The target is the Spo0E family sporulation regulatory protein-aspartic acid phosphatase from Bacillus sp. AFS073361.

Target sequence: MDLLYIYIKENVKKRQSREMQVVKMKRYNRHLLELEIEVIRSQLIKTASEKGISHPDVLSLSQLLDSRIIALQKSDSPTV

Starting antibody Fv, with its heavy chain (HC) and light chain (LC) each numbered sequentially: VH: QVQLQESGAELMKPGASVKLSCKTSGYTFTDYDIEWLKQRPGHGLEWVGEINPKNGDTKYNEKFKGRATFTADTSSNMAYMQLSSLTTEDSAIYYCARGDEDNPLTFAYWGQGTSVTVSS VL: DIVMTQSPSSLSVSAGEKVTLSCKSSQSLIDSDYGVNLLAWYQQKPGQAPKLLIYGASFRYSGVPDRFTGSGSGTDFTLTISSVQAEDLAVYYCQNVNIPPTTFGAGTKLELK

Co-folded model of the target and the binder:
Amino acid sequence: MDLLYIYIKENVKKRQSREMQVVKMKRYNRHLLELEIEVIRSQLIKTASEKGISHPDVLSLSQLLDSRIIALQKSDSPTV
Amino acid sequence: QVQLQESGAELMKPGASVKLSCKTSGYTFTDYDIEWLKQRPGHGLEWVGEINPKNGDTKYNEKFKGRATFTADTSSNMAYMQLSSLTTEDSAIYYCARGDEDNPLTFAYWGQGTSVTVSS
Amino acid sequence: DIVMTQSPSSLSVSAGEKVTLSCKSSQSLIDSDYGVNLLAWYQQKPGQAPKLLIYGASFRYSGVPDRFTGSGSGTDFTLTISSVQAEDLAVYYCQNVNIPPTTFGAGTKLELK
């Protein structure tokens, strides 16, 4: 029996399981941000239709939408 | 249709062990973790831990570590929780649950609960 | 462990009233990468298992009526029921999904007068 081989294989499995959990949580968090962006976009269109495109609420929603899209882009960018 | 069916009520004595079962159907058993939760009156919900049926990996809430043991049988789509050294504080309803399709810790699917009563 | 504090512990209201349930976490539940709030709400009717109501602090799960609205950010969260119905008699729990181990509040019991 090669105890070092068994030890290495068990630790590789633990590390791979941990990395898969992190990937799952990142995918879920990204999905939540995508849903948030769609909700803000819908609110922006509705508010612009009801209050006019120059209304301060439309500006506020547009700024919020931009910040959330930037957050998505930053978090998706790979680090070289 | 995702379903989790739990075993029937248990009446236990202090110091005994109990093994609760959770039969799953309507999805691929190995694709999702099985979560276990405890509910006592006045204490709300407590997460006991989880098992990954694909590889057998477990995580336990520290409050239950050493007394709770999770197993899974992929041939029968059954998950199990064994709780040892029972005390009256283990009297509770125990649930098995599964996460939604996107997040295992947002519990979309629940068993009906198993009542465990520990009395002298 | 993250402590989830719900208030009030119980609430008695008339049908049709608007209710607001509070949930506070001992630490922020915002994910640092995407800036999303990892908070869920559950409804538990007498004799039933909990039912997922809200995820991501503000998104209704499938089949949840529009009268349920989740809001809040960081450490302070709210579940609002815009017009309480008889079938809303339940205990409501919030859940920390972000910081291990996942923890729940002690619940808010909603009763109808």

Every structure and binding effect described here is a computed prediction, not a measurement.

Does a design with HC asparagine 103 to isoleucine and LC valine 36 to isoleucine gain or lose affinity relative to the start? It is predicted to lose a great deal, so the start remains the running best. HC Asn103 originally rests against target Tyr28, and LC Val36 against target Asn29, Leu32 and Leu33. With the isoleucines, no reliable binding arrangement emerges. A lost amide or added bulk could be responsible, but the two changes cannot be separated.

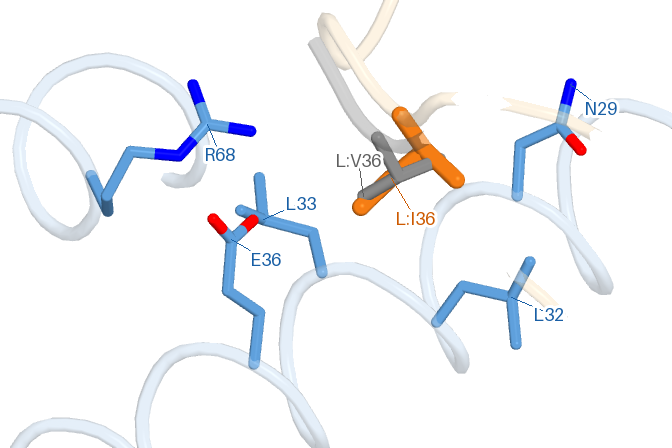
LC valine 36 to isoleucine, with the old side chain gray, the new one orange, and target residues including Asn29, Leu32 and Leu33 blue. In every panel, a dashed line is a polar contact in that particular model; the text goes by what most predictions agree on, which may be fewer bonds.

Does LC phenylalanine 59 to tyrosine strengthen or weaken the complex? It greatly weakens the modelled complex and is dropped. In CDR-L2, LC Phe59 lies against Leu32, Leu35 and Glu36 of a target helix. Tyrosine adds only a hydroxyl, yet the antibody's placement becomes uncertain. This largely nonpolar patch may have no room or no partner for that polar group.

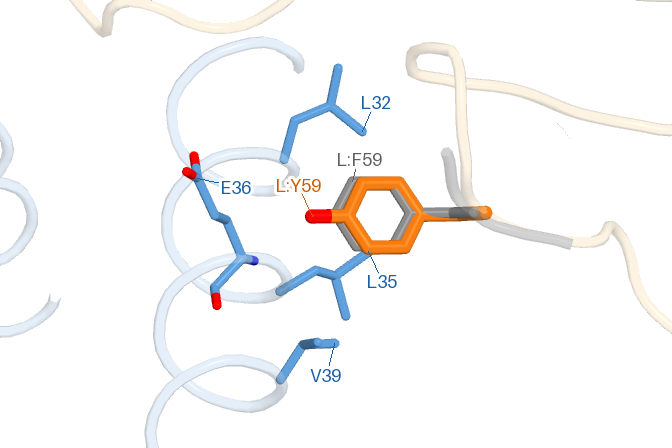
LC phenylalanine 59 to tyrosine, beside target Leu32, Leu35, Glu36 and Val39.

Could LC valine 36 to serine boost binding? No, predicted binding falls, and valine stays. In CDR-L1, LC Val36 offers a compact hydrophobic surface to target Asn29, Leu32 and Leu33. Serine is smaller and polar, so it probably covers the leucines less well, though the resulting structure is too uncertain to confirm this.

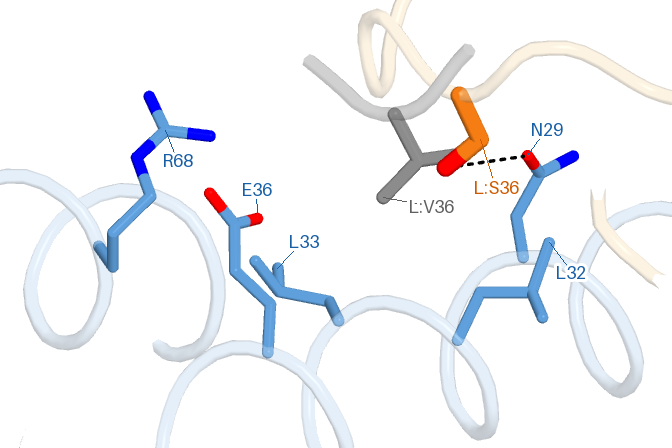
LC valine 36 to serine, near target Asn29, Leu32 and Leu33.

How does LC tyrosine 34 to aspartate change affinity? It lowers predicted affinity sharply and is discarded. LC Tyr34 nestles among target Lys26, Asn29, Arg30, Leu33, Leu72 and Ser75, with a hydrogen bond to target Asp76 and a backbone hydrogen bond with target Arg68. The aspartate design finds no dependable fit. A short acid apparently cannot replace the broad ring, even with basic residues nearby.

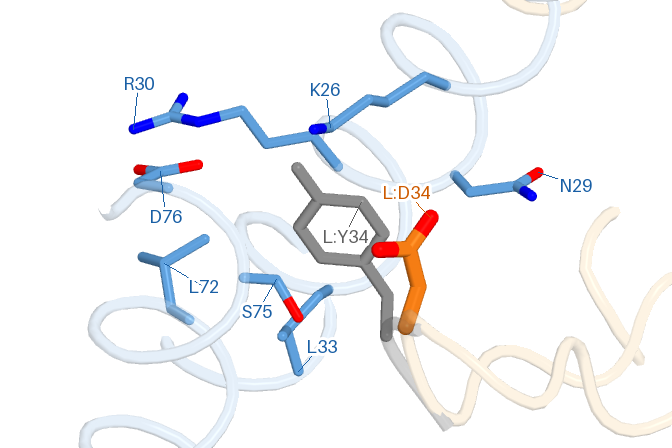
LC tyrosine 34 to aspartate, overlaid on the earlier pose among target Lys26, Asn29, Arg30, Leu33 and Asp76.

Is HC aspartate 102 to phenylalanine tolerated without loss of affinity? Yes, predicted affinity is about unchanged, and without a gain the change is not kept. This CDR-H3 residue only grazes target Tyr28 and His31, whether it is an acid or an aromatic ring. Extra hydrophobic surface seems to offer little here.

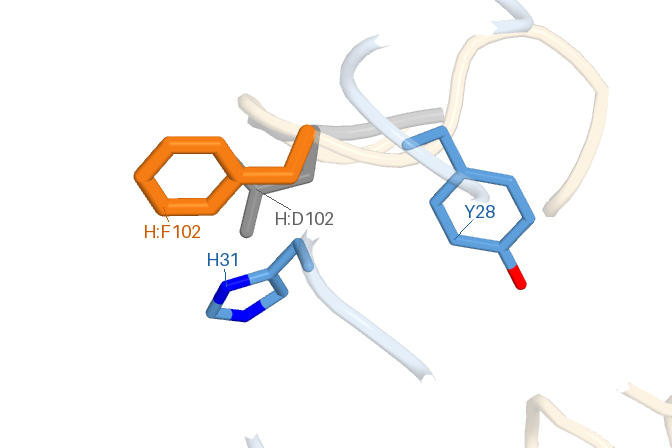
HC aspartate 102 to phenylalanine, near target Tyr28 and His31.

Is affinity gained or lost with LC glycine 56 to leucine? Much is lost in the prediction, so glycine stays. LC Gly56, in CDR-L2, just brushes target Tyr28 and Leu32, and with leucine the complex cannot be modelled reliably. Having no side chain may be what lets this loop approach the helix.

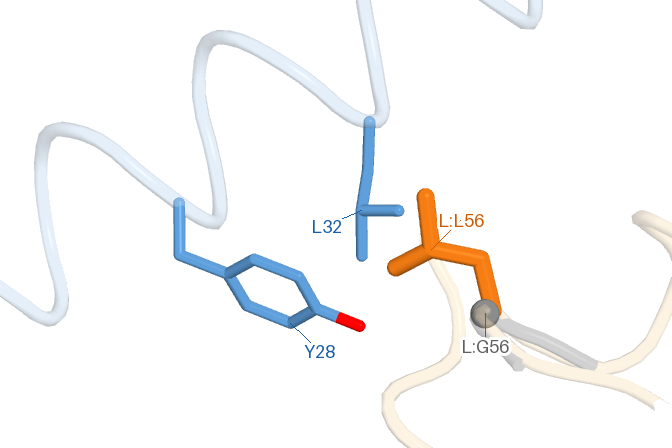
LC glycine 56 to leucine, overlaid on the earlier pose beside target Tyr28 and Leu32.

Do HC aspartate 102 to threonine, LC tyrosine 34 to phenylalanine and LC leucine 38 to glycine strengthen or weaken the complex? Neither, by prediction, and the running best stands. HC Thr102 leans on target His31, which aspartate only skims. LC Phe34 keeps most of the tyrosine's contacts but loses target Leu72 and the hydrogen bond to Asp76. LC Gly38 gives up leucine's contact with target Tyr28 and Asn29, and LC Asp33 loses its backbone hydrogen bond with target Ser75. Gains may offset losses, but the ring at LC position 34 appears to matter more than its hydroxyl.

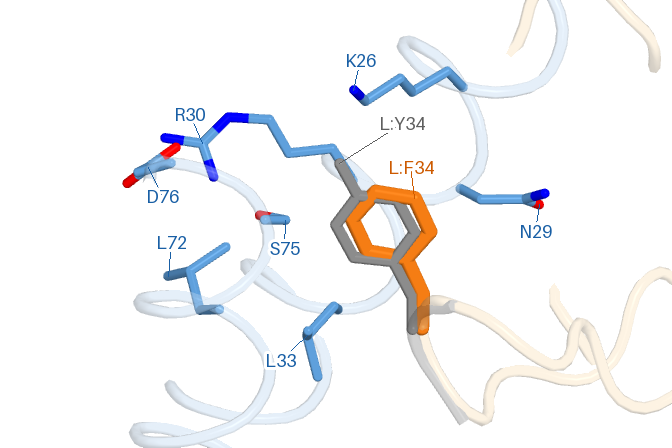
LC tyrosine 34 to phenylalanine, among target Lys26, Asn29, Arg30, Leu33, Leu72, Ser75 and Asp76.

Could HC asparagine 103 to glutamine, LC aspartate 33 to proline and LC glycine 56 to aspartate boost binding? No, computed binding drops steeply, and none is kept. HC Asn103 meets target Tyr28, LC Asp33 has the backbone bond with target Ser75, and LC Gly56 sits near target Tyr28 and Leu32. The new contacts are uncertain. Proline could distort CDR-L1, or aspartate could crowd a charge against the helix, but no single change can be blamed.

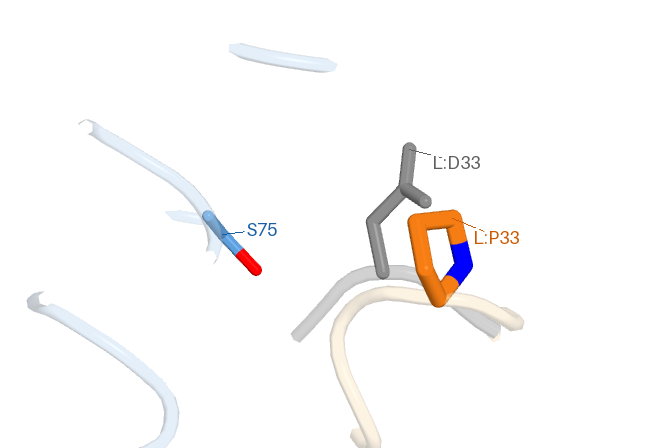
LC aspartate 33 to proline, overlaid on the earlier pose near target Ser75.

How do HC threonine 106 to serine, LC tyrosine 34 to arginine and LC valine 36 to lysine change affinity? They are expected to lower it greatly and are set aside. HC Thr106 hardly reaches target Tyr28, whereas both LC residues press against target Asn29 and Leu33. No trustworthy complex emerges afterward. Two long positive side chains plausibly suit neither the target's leucines nor its nearby arginines, though their separate effects are unknown.

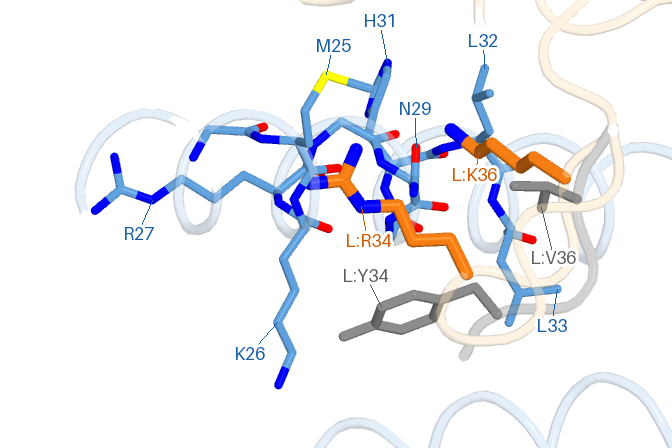
LC tyrosine 34 to arginine and valine 36 to lysine, overlaid on the earlier pose along target Lys24 through Leu33.

Are HC aspartate 102 to methionine, HC asparagine 103 to phenylalanine and LC tyrosine 55 to phenylalanine tolerated? Yes, modelled affinity stays about level, and the running best is unchanged. HC Met102 makes fuller contact with target His31, and HC Phe103 trades target Tyr28 for His31 and Leu32. In the framework, LC Phe55 covers target Leu32 and Leu35 as tyrosine does, suggesting that the hydroxyl is dispensable in this combination.

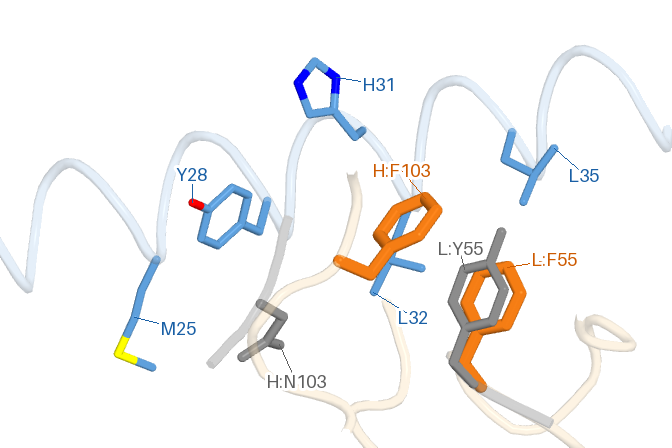
HC asparagine 103 and LC tyrosine 55 each changed to phenylalanine, near target Tyr28, His31, Leu32 and Leu35.

Does a design with HC aspartate 102 to serine, LC aspartate 33 to valine and LC phenylalanine 59 to threonine gain or lose affinity? It suffers a large predicted loss and is dropped. Its placement is too doubtful to tell what becomes of the light HC contact with target Tyr28 and His31, or the LC backbone bond with target Ser75. Threonine probably cannot span target Leu32, Leu35 and Glu36 as LC Phe59 does, although the other changes may contribute.

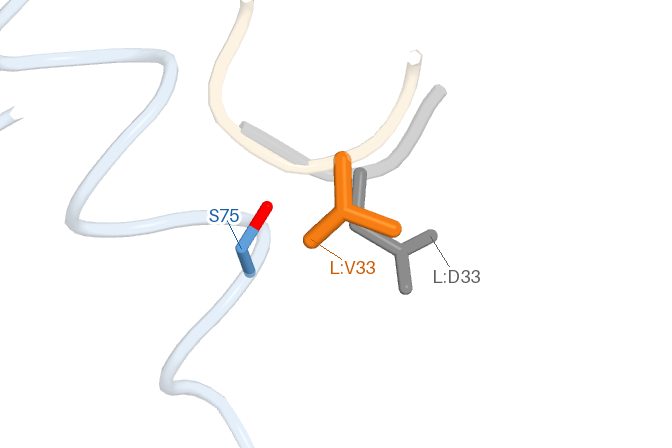
LC aspartate 33 to valine, overlaid on the earlier pose near target Ser75.

Do HC aspartate 33 to lysine and HC asparagine 55 to valine strengthen or weaken the complex? They strengthen the predicted complex, and this design becomes the running best. In CDR-H1, HC Lys33 reaches target Gln21, where aspartate has no lasting contact. In CDR-H2, HC Val55 rests on target Lys13, Lys14 and Ser17, whereas asparagine only grazes Ser17. HC Asn52 takes over the hydrogen bond to that serine from HC Asp57, which now meets target Lys14 and forms a salt bridge with Arg18. LC Tyr34 loses contact with target Lys26, and LC Leu38 with target Tyr28. Valine may suit the nonpolar stems of the lysines, but the credit belongs to the pair of changes.

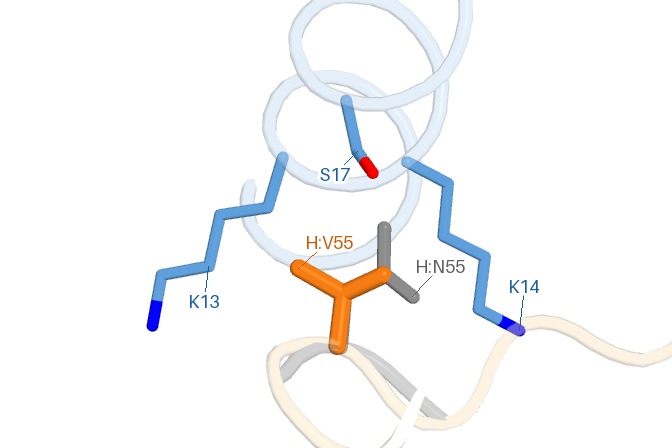
HC asparagine 55 to valine beside target Lys13, Lys14 and Ser17, with the old binder overlaid on the new pose.

Could HC tyrosine 32 to arginine and LC aspartate 33 to asparagine boost binding? No, modelled binding declines, and neither is kept. In the running best, LC Asp33 has a salt bridge with target Lys26 as well as its backbone bond with Ser75. LC Asn33 holds neither, and the antibody sits differently. HC Tyr32 skims target Lys24, while HC Arg32 ends up near target Arg68. Lost attraction and new repulsion could both contribute.

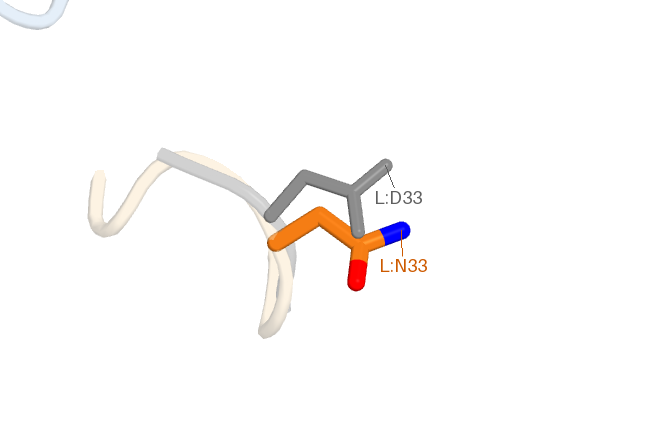
LC aspartate 33 to asparagine, with the old binder overlaid on the new pose and no target residue close enough to draw.

How do HC glycine 56 to asparagine, HC threonine 106 to valine and LC proline 100 to glutamate change affinity? They raise predicted affinity, and all three enter the running best. HC position 56 only brushes target Lys14 before and after. HC position 106 and LC position 100, in the two CDR3 loops, have no persistent target contact in either design. The contacts do not explain this gain.

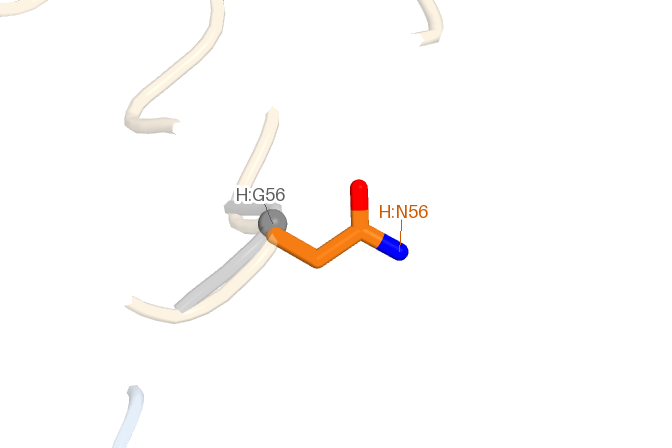
HC glycine 56 to asparagine, with no target residue close enough to draw.

Are HC asparagine 103 to histidine, LC aspartate 33 to glycine and LC glycine 56 to isoleucine tolerated? No, computed affinity falls heavily, and the design is discarded. At this stage HC Asn103 lies against and hydrogen-bonds to target Tyr28, LC Asp33 engages target Lys26 and Ser75, and LC Gly56 grazes target Leu32. The new design has no clear fit. The result is consistent with crowding at LC position 56, though removing the polar contacts may also matter.

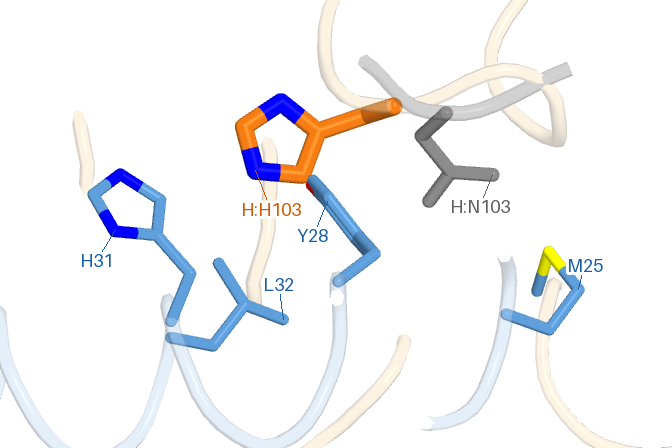
HC asparagine 103 to histidine, overlaid on the earlier pose near target Met25, Tyr28, His31 and Leu32.

Is affinity gained or lost with LC leucine 38 to tyrosine and LC tyrosine 55 to phenylalanine? A large loss is predicted, so the running best stands. LC Leu38 touches target Asn29, and LC Tyr55 touches target Tyr28 and Leu32, but their replacements cannot be placed with confidence. Since LC Phe55 is tolerated in an earlier combination, the bulkier LC Tyr38 is the likelier cause, though it is not tested alone.

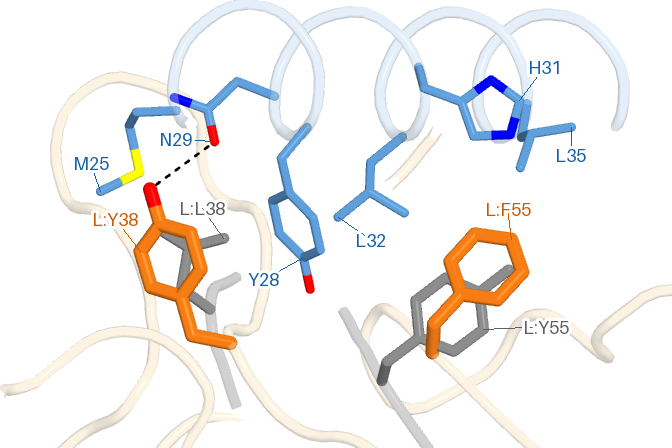
LC leucine 38 to tyrosine and tyrosine 55 to phenylalanine, near target Tyr28, Asn29, Leu32 and Leu35.

Does HC alanine 108 to isoleucine strengthen or weaken the complex? It strengthens the modelled complex and is kept. Neither side chain makes steady contact with the target, but other CDR-H3 contacts shift. HC Asp100 now rests on target Tyr28, and HC Asp102 gains contact with target Lys24 and a backbone hydrogen bond with Gln21. HC Lys59 loses contact with target Arg18, and HC Asn103 loses its hydrogen bond to target Tyr28. The larger side chain may act indirectly by adjusting the loop's shape.

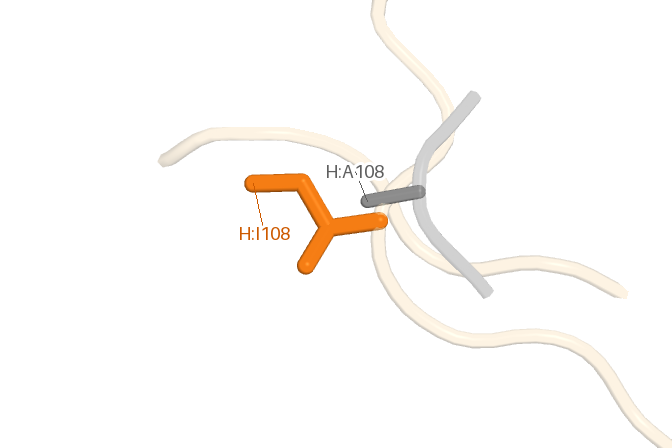
HC alanine 108 to isoleucine, with no target residue close enough to draw.

This design is the overall best and is predicted to bind far better than the start. It carries HC Lys33, Val55, Asn56, Val106 and Ile108, together with LC Glu100.

Final sequence: VH: QVQLQESGAELMKPGASVKLSCKTSGYTFTDYKIEWLKQRPGHGLEWVGEINPKVNDTKYNEKFKGRATFTADTSSNMAYMQLSSLTTEDSAIYYCARGDEDNPLVFIYWGQGTSVTVSS VL: DIVMTQSPSSLSVSAGEKVTLSCKSSQSLIDSDYGVNLLAWYQQKPGQAPKLLIYGASFRYSGVPDRFTGSGSGTDFTLTISSVQAEDLAVYYCQNVNIEPTTFGAGTKLELK

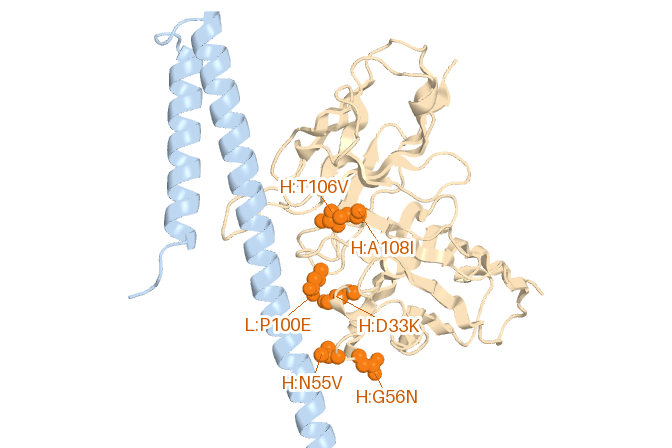
The whole final complex, with the target pale blue, the binder pale orange, and side chains that differ from the start as orange spheres.

Against this target, the predictions favor a close, largely nonpolar LC fit around target Asn29, Leu32, Leu33 and Leu35. That means an aromatic ring at LC position 34, a compact valine at 36, tyrosine or perhaps phenylalanine at 55, glycine at 56 and phenylalanine at 59. Polar contacts frame this patch, from LC Asp31 to target Asn29 and through backbone hydrogen bonds between CDR-L1 and target Arg68 and Ser75. LC Asp33 seems worth keeping, although it is never changed alone.

On the HC, the favored design puts a small hydrophobic Val55 against target Lys13 and Lys14, the amide of Asn52 by target Ser17, and the acids Asp57 and Asp102 opposite target Arg18 and Arg27. HC Asp100, Asp102, Asn103 and Val106 gather around target Tyr28, perhaps helped indirectly by HC Ile108. The predictions argue against an acid at LC position 34, serine at 36, bulk at 56 and an added hydroxyl at 59. With less certainty, they also disfavor a large ring at LC position 38 and new positive charge near the target's arginines.